# Minibinder substitutions against a polymerase beta domain protein

A phenylalanine sits near the start of a helix in our target, a polymerase beta domain protein from candidate-phyla bacteria. Leucine, isoleucine and valine lie nearby, with aspartates farther along.

Target sequence: MTPTQVKELEKKVKEAVESDPDGKNISRIYLFGSFLHGDPKPDSDVDLLFESNKTFSLFQIVDIQDNLSRQLGRKVDLIPKDSLDKYIKDDVLSEAKKIYDNG

Starting minibinder, 88 residues: MVVEFKGKRHELVRDPNDTTATLRKNIGKVMALEVSPKEPPKVVIVATDEGTLFAAELDEKGEKVARLAARILGLKYMYIPELEKYLQ

Here is the predicted structure of the unmutated complex.
């Protein structure tokens, strides 16, 4: 991704989180995966990790994921950072880029 | 509603006191359980340490929830049509 593409993604994510009814409980969001490191195509998926001040149900996570997808204009996969398998967690976290911090 | 899993009958109860502990007794160690807040429930998701068992209604949100649960647990998502009879 170019620096301009990253800044635009950060802006859209911030706007989506701030407008979401559960957004006040989201503390951080990280970009990872092929969208961060590849040459994203118009239909490339966006892989995000999040941290939160409370435990969300799976239904709540999907609602936030759908709101982000609408704001970003592409499919978003939103995953709790603490749910990562320990065998891949260090690799993912070492390459993830923080794009939102309510902090 | 009644579901058979590994030769044991278990009851999916829709009252507010239905808990993960009840399902754990009936289907092994449950790693995740999510029931839609609707009445009657539209989506029931069960994942166990002995295998993946997903029951989902055929709508877009239910599928997304099941795929998220499978990704979080490192399990393959499986649609099992036989479980639809237990949802309605």
């Amino acid at each position: 991704m170019t620096p301009t593409q990253v800044k635009e993604l950060e802006k859209k994510v911030k706007e989506a989180v701030e407008s979401d009814p559960d957004g006040k409980n989201i503390s951080r969001i990280y970009l990872f995966g092929s969208f961060l490191h590849g040459d994203p195509k118009p239909d490339s998926d966006v892989d995000l990790l999040f941290e939160s001040n409370k435990t969300f149900s799976l239904f709540q996570i999907v609602d936030i994921q759908d709101n982000l997808s609408r704001q970003l204009g592409r499919k978003v996969d939103l995953i709790p950072k603490d749910s990562l398998d320990k065998y891949i967690k260090d690799d993912v976290l070492s390459e993830a880029k923080k794009i939102y911090d309510n902090g | 509603m009644v579901v058979e899993f590994k030769g044991k009958r278990h009851e999916l109860v829709r009252d507010p006191n239905d808990t993960t502990a009840t399902l754990r007794k009936n289907i092994g160690k449950v790693m995740a359980l999510e029931v839609s807040p609707k009445e009657p429930p539209k989506v029931v998701i069960v994942a166990t340490d002995e295998g993946t068992l997903f029951a989902a209604e055929l709508d877009e949100k239910g599928e997304k929830v099941a795929r998220l649960a499978a990704r979080i647990l490192g399990l393959k998502y499986m649609y099992i049509p036989e479980l639809e009879k237990y949802l309605q």

All structures and binding outcomes here came from evaluating computer-generated interfaces, and none was measured. Each mutant was built from, and compared with, the best design so far: the current lead.

## I72F

Binder I72 lay in helix 2, its contacts unknown because the starting design could not be reliably placed on the target. With I72F applied, predicted binding was reduced. The mutant's placement was also uncertain, leaving the drop unexplained.

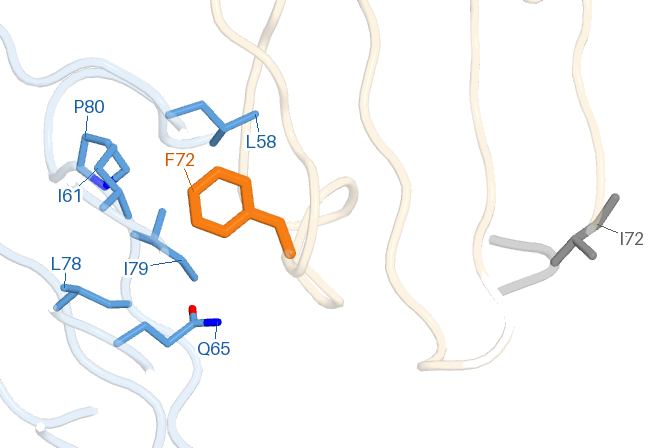
I72F near target L58, I79 and P80, with the old binder overlaid on the new pose (old side chain gray, new orange, target residues blue). Only one of the repeated predictions is pictured each time, with dashes for its possible hydrogen bonds; the text goes by what most predictions agree on, which may be fewer bonds.

## V43D and K61R

Neither binder V43, in strand 4, nor K61, in helix 2, had dependable contacts. According to the prediction, this mutant bound about as well as the current lead. It offered no trustworthy pose either, and was set aside.

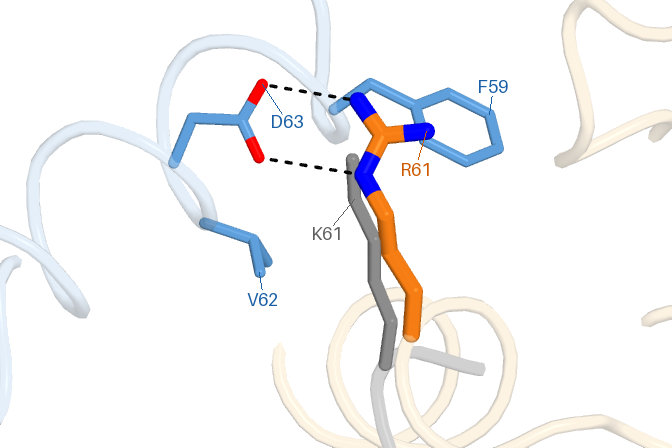
K61R near target F59, V62 and D63.

## K61H and L68F

Both substitutions fell in binder helix 2, whose contacts were still unknown. Put simply, the pair was expected to make the binder stick less tightly. No reliable structure emerged to say why.

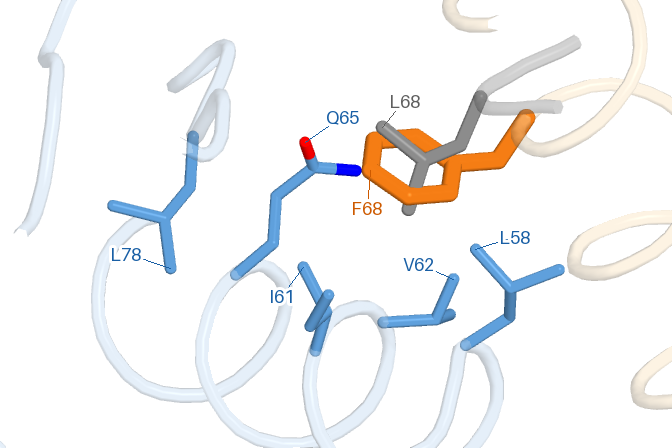
L68F near target L58, I61 and V62.

## E34P and L68A

Binder E34 sat in a loop and L68 in helix 2, neither with known partners. Computed binding strength was far higher than for the current lead, and both substitutions were kept. A credible pose appeared, with P34 grazing target F59 and A68 grazing target L58 and V62. Proline may have stiffened the loop, but neither change was tested alone.

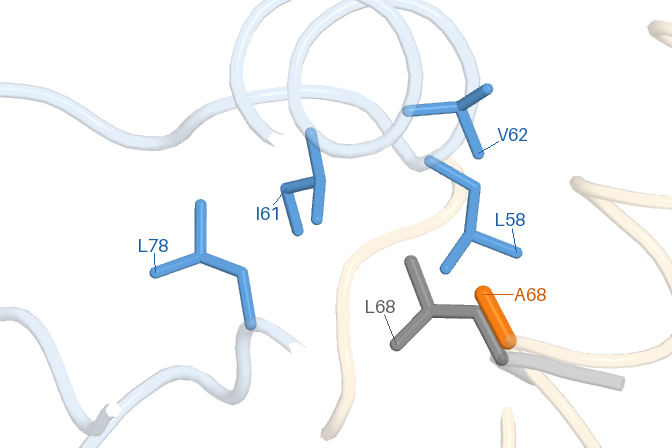
L68A near target L58, I61 and V62.

## L33V and E50N

Binder L33, in strand 3, brushed target L58 and F59, while loop residue E50 had no consistent partner. With both replaced, the current lead remained by far the better predicted binder. The pose became uncertain. Shorter valine may have lost its reach, though E50N could also have been responsible.

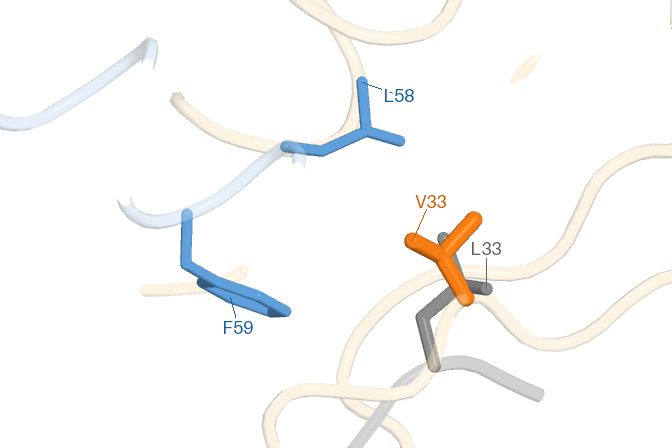
L33V near target L58 and F59.

## V35E

Binder V35, in a loop, rested against target F59. In the V35E mutant, the modelled interaction was greatly weakened. The binder could no longer be placed reliably, perhaps because a charge had replaced a hydrophobic contact that this interface depended on.

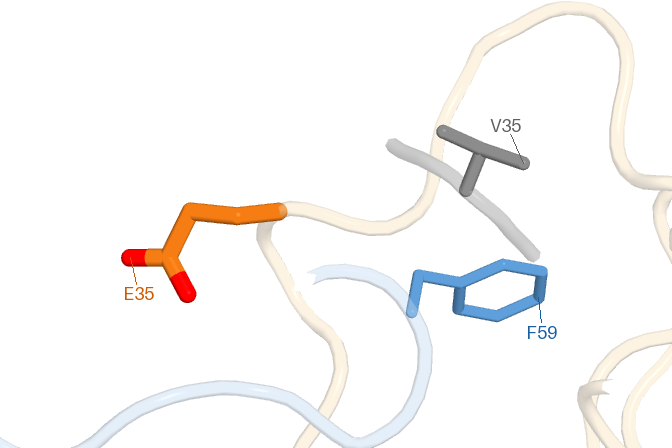
V35E near target F59, with the mutant overlaid on the earlier design's pose.

## V35E and A68L

The same loop substitution was paired with a change at binder A68, which only skimmed target L58 and V62. With both applied, predicted binding was enhanced, and this became the current lead.

E35 lay against target F59, despite the like charge of target D63 nearby. L68 nestled against target L58 and I61, and binder R71 exchanged contacts with target Q65 and D77 for a salt bridge to target D47. Since V35E alone had fared badly, the restored leucine made the difference, probably by anchoring helix 2 well enough to accommodate the glutamate.

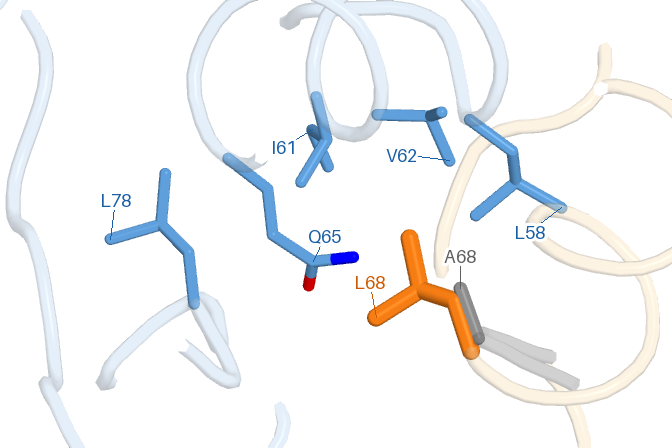
A68L near target L58, I61 and V62.

## L68W

Binder L68 now leaned on target L58 and I61. According to the prediction, the L68W mutant bound far worse than the current lead. Tryptophan additionally reached target V62 and P80 and hydrogen-bonded to the backbone of target L78. However, binder D18 lost packing against target L58, as did binder I72 against target P80. The bulky ring may have unsettled the surrounding fit.

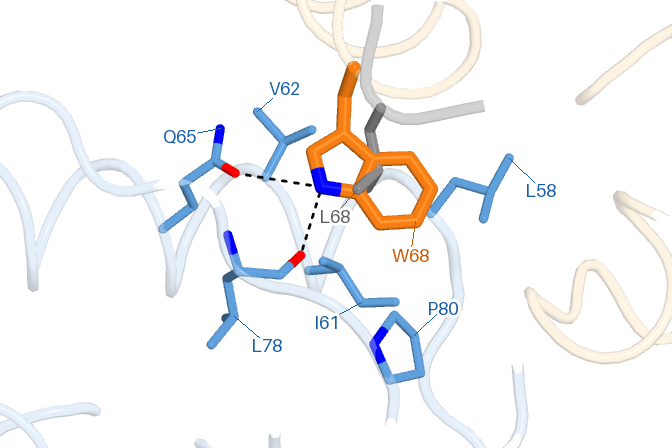
L68W near target L58, I61, L78 and P80.

## L33I and M78K

Binder L33 lightly touched target L58 and F59, while binder M78, in strand 6, made no lasting contact. Computed binding strength seemed level with the current lead, which was retained. I33 settled against target F59 and K78 stayed unengaged, suggesting that both positions had some tolerance.

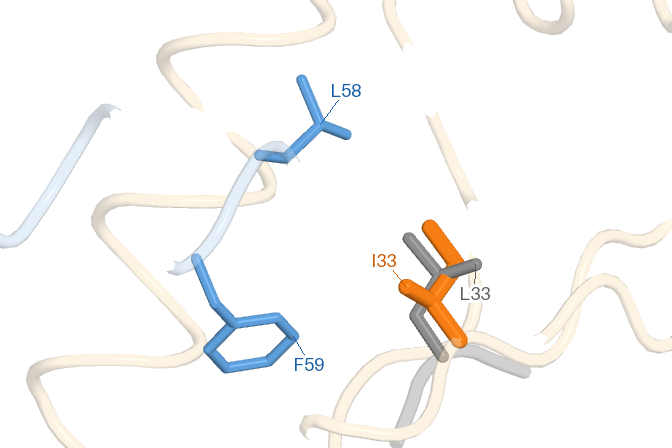
L33I near target L58 and F59.

## D18L and L68V

Binder loop residue D18 lay against target S57 and L58, hydrogen-bonding to the latter's backbone, and binder L68 met target L58 and I61. With both replaced, the current lead was roughly matched as a predicted binder, and kept its place. L18 bonded to target L58 backbone to backbone, while V68 made only glancing contacts. New packing by binder T20 and L33 may have offset the smaller side chain.

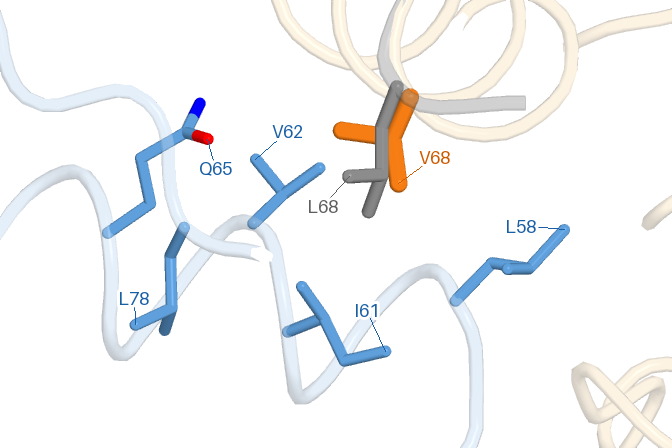
L68V near target L58, I61, V62 and Q65.

## R24M

Binder R24, in helix 1, hydrogen-bonded to the backbone of target S83. In the R24M mutant, the computed interaction was severely weakened. No dependable pose remained. Methionine's side chain cannot donate a hydrogen bond, so an important tether was probably lost.

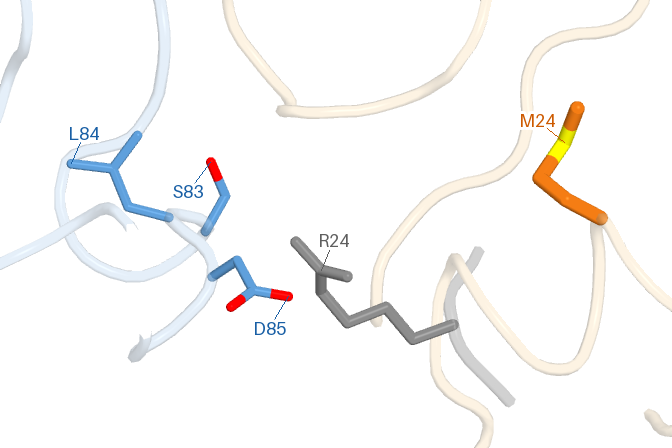
R24M near target S83, L84 and D85, with the mutant overlaid on the earlier design's pose.

## L23Y and I72L

Binder L23, in helix 1, touched target L58, and binder I72 sat against target P80 and S83. With L23Y and I72L applied, predicted binding was sharply reduced. The placement became unreliable. Either tyrosine's bulk or leucine's different branching could have spoiled the fit.

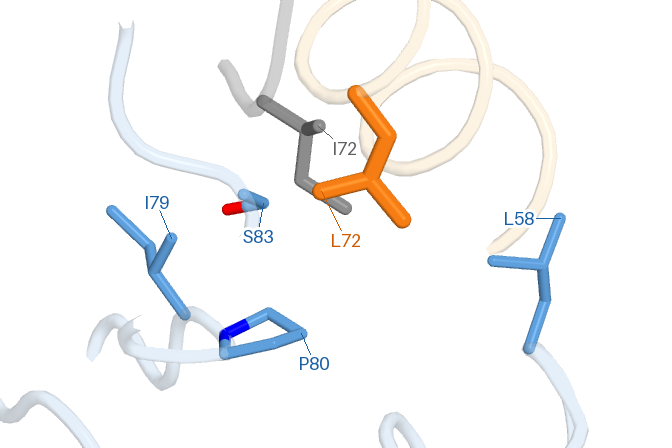
I72L near target I79, P80 and S83.

## D18P

Binder D18 still contacted target S57 and L58, including the hydrogen bond to the leucine's backbone. According to the prediction, the D18P mutant bound better than the current lead, and it took over. P18 made a backbone-to-backbone hydrogen bond with target L58 and pressed against target L58 and F59. Binder L33 also closed on target F59, although binder L23 left target L58. Proline plausibly steadied the loop while offering a nonpolar surface.

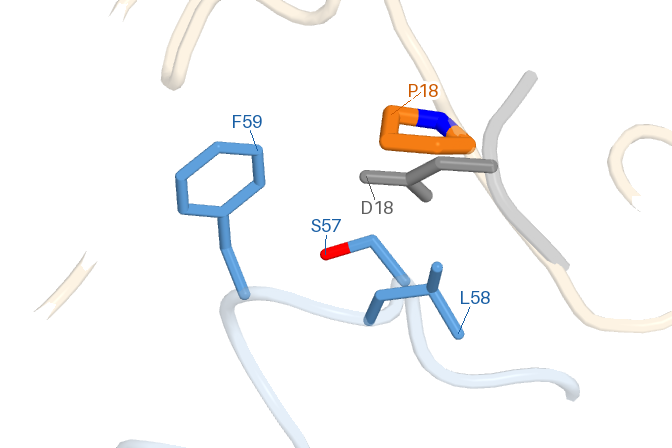
D18P near target S57, L58 and F59.

## L68Q and R71K

In binder helix 2, L68 contacted target L58 and I61, while R71 lay along target D77 and I79, salt-bridging the aspartate. Put simply, the pair was expected to make the binder stick far less tightly. K71 preserved the bridge, but Q68 traded leucine's packing for a hydrogen bond to the backbone of target L78. Lost hydrophobic contact seemed a likely cause, though R71K may have contributed.

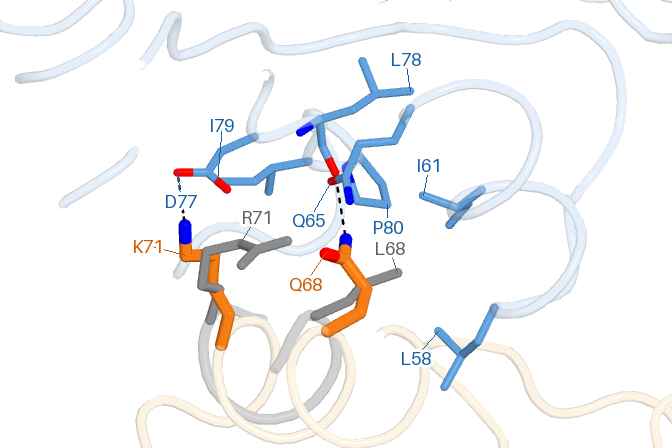
L68Q and R71K near target L58, I61, D77 and L78.

## L33I and L68Q

Binder L33 rested on target F59, and binder L68 on target L58 and I61. Modelled binding strength was far lower than for the current lead. I33 held its contact, whereas Q68 touched target I61 and bonded to the backbone of target L78 but lost target L58. Because L33I had been tolerated in an earlier pairing, suspicion fell on polar glutamine in a greasy patch.

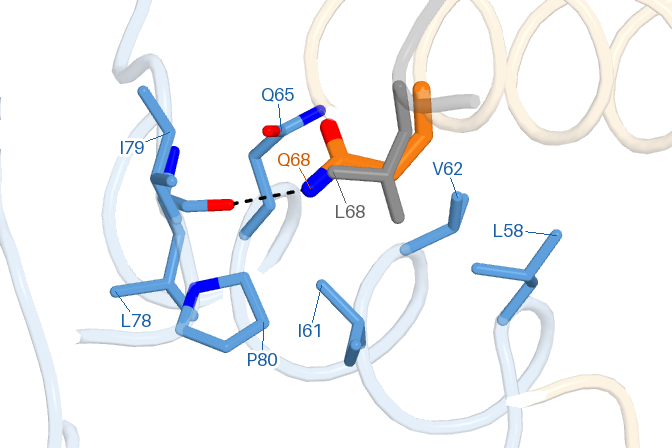
L68Q near target L58, I61 and L78.

## R24V and V65M

Binder R24 bonded to the backbone of target S83, while binder V65, in helix 2, fitted among target L58, F59 and V62. With both replaced, the current lead was predicted to remain much the better binder. The mutant had no convincing pose. Losing arginine might have sufficed, as R24M suggested, so the effect of V65M stayed unclear.

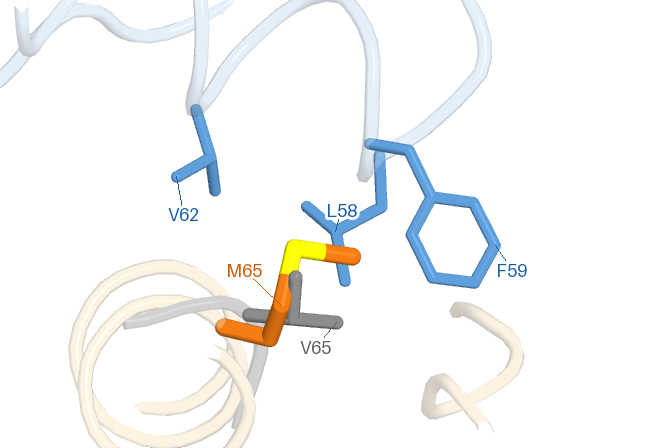
V65M near target L58, F59 and V62.

## K61A and L68A

Binder K61 lay against target V62 and salt-bridged target D63, while binder L68 covered target L58 and I61. In this mutant, the predicted interaction was greatly weakened. A61 made no steady contact, A68 reached only target L58, and binder P34 and P37 replaced L33 and E35 against target F59. Trimming both side chains probably removed too much of the helix's grip.

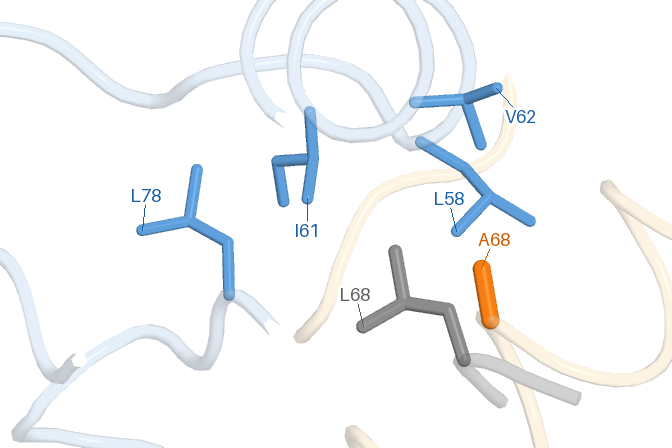
L68A near target L58, I61 and V62.

## D18P, E34P and V35E together

The best design overall was the D18P mutant, which also carried E34P and V35E, with its original leucine back at position 68. It had a confidently modelled interface and was predicted to bind far better than the start.

Final sequence: MVVEFKGKRHELVRDPNPTTATLRKNIGKVMALPESPKEPPKVVIVATDEGTLFAAELDEKGEKVARLAARILGLKYMYIPELEKYLQ

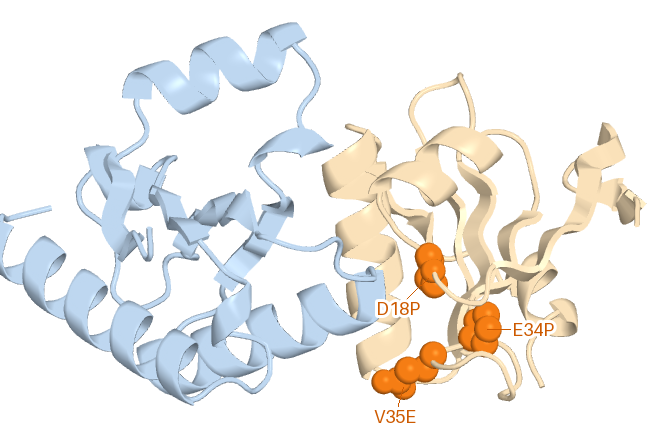
The final complex, with the target pale blue, the binder pale orange and the side chains of D18P, E34P and V35E as orange spheres.

## What this target wants

The predictions favored nonpolar cover for target L58, F59, I61 and V62, supplied by binder P18, L33, V65 and L68. Position 68 did best with a medium-sized aliphatic side chain: leucine was preferred, and valine was tolerated in one pairing. Proline suited the loop at 18 and probably at 34, whereas glutamate at 35 had no demonstrated benefit of its own.

Around that core, the favored binder used R24 to hydrogen-bond to the backbone of target S83, and I72 to pack against target P80 and S83. Its positive K61, K64 and R71 paired with target D63, D66 and D77, respectively.

The predictions argued against replacing binder R24, putting aromatic or polar side chains at 68, trimming 61 and 68 together, or placing glutamate at 35 with only alanine at 68. Extra contacts alone, as L68W illustrated, did not ensure better predicted binding.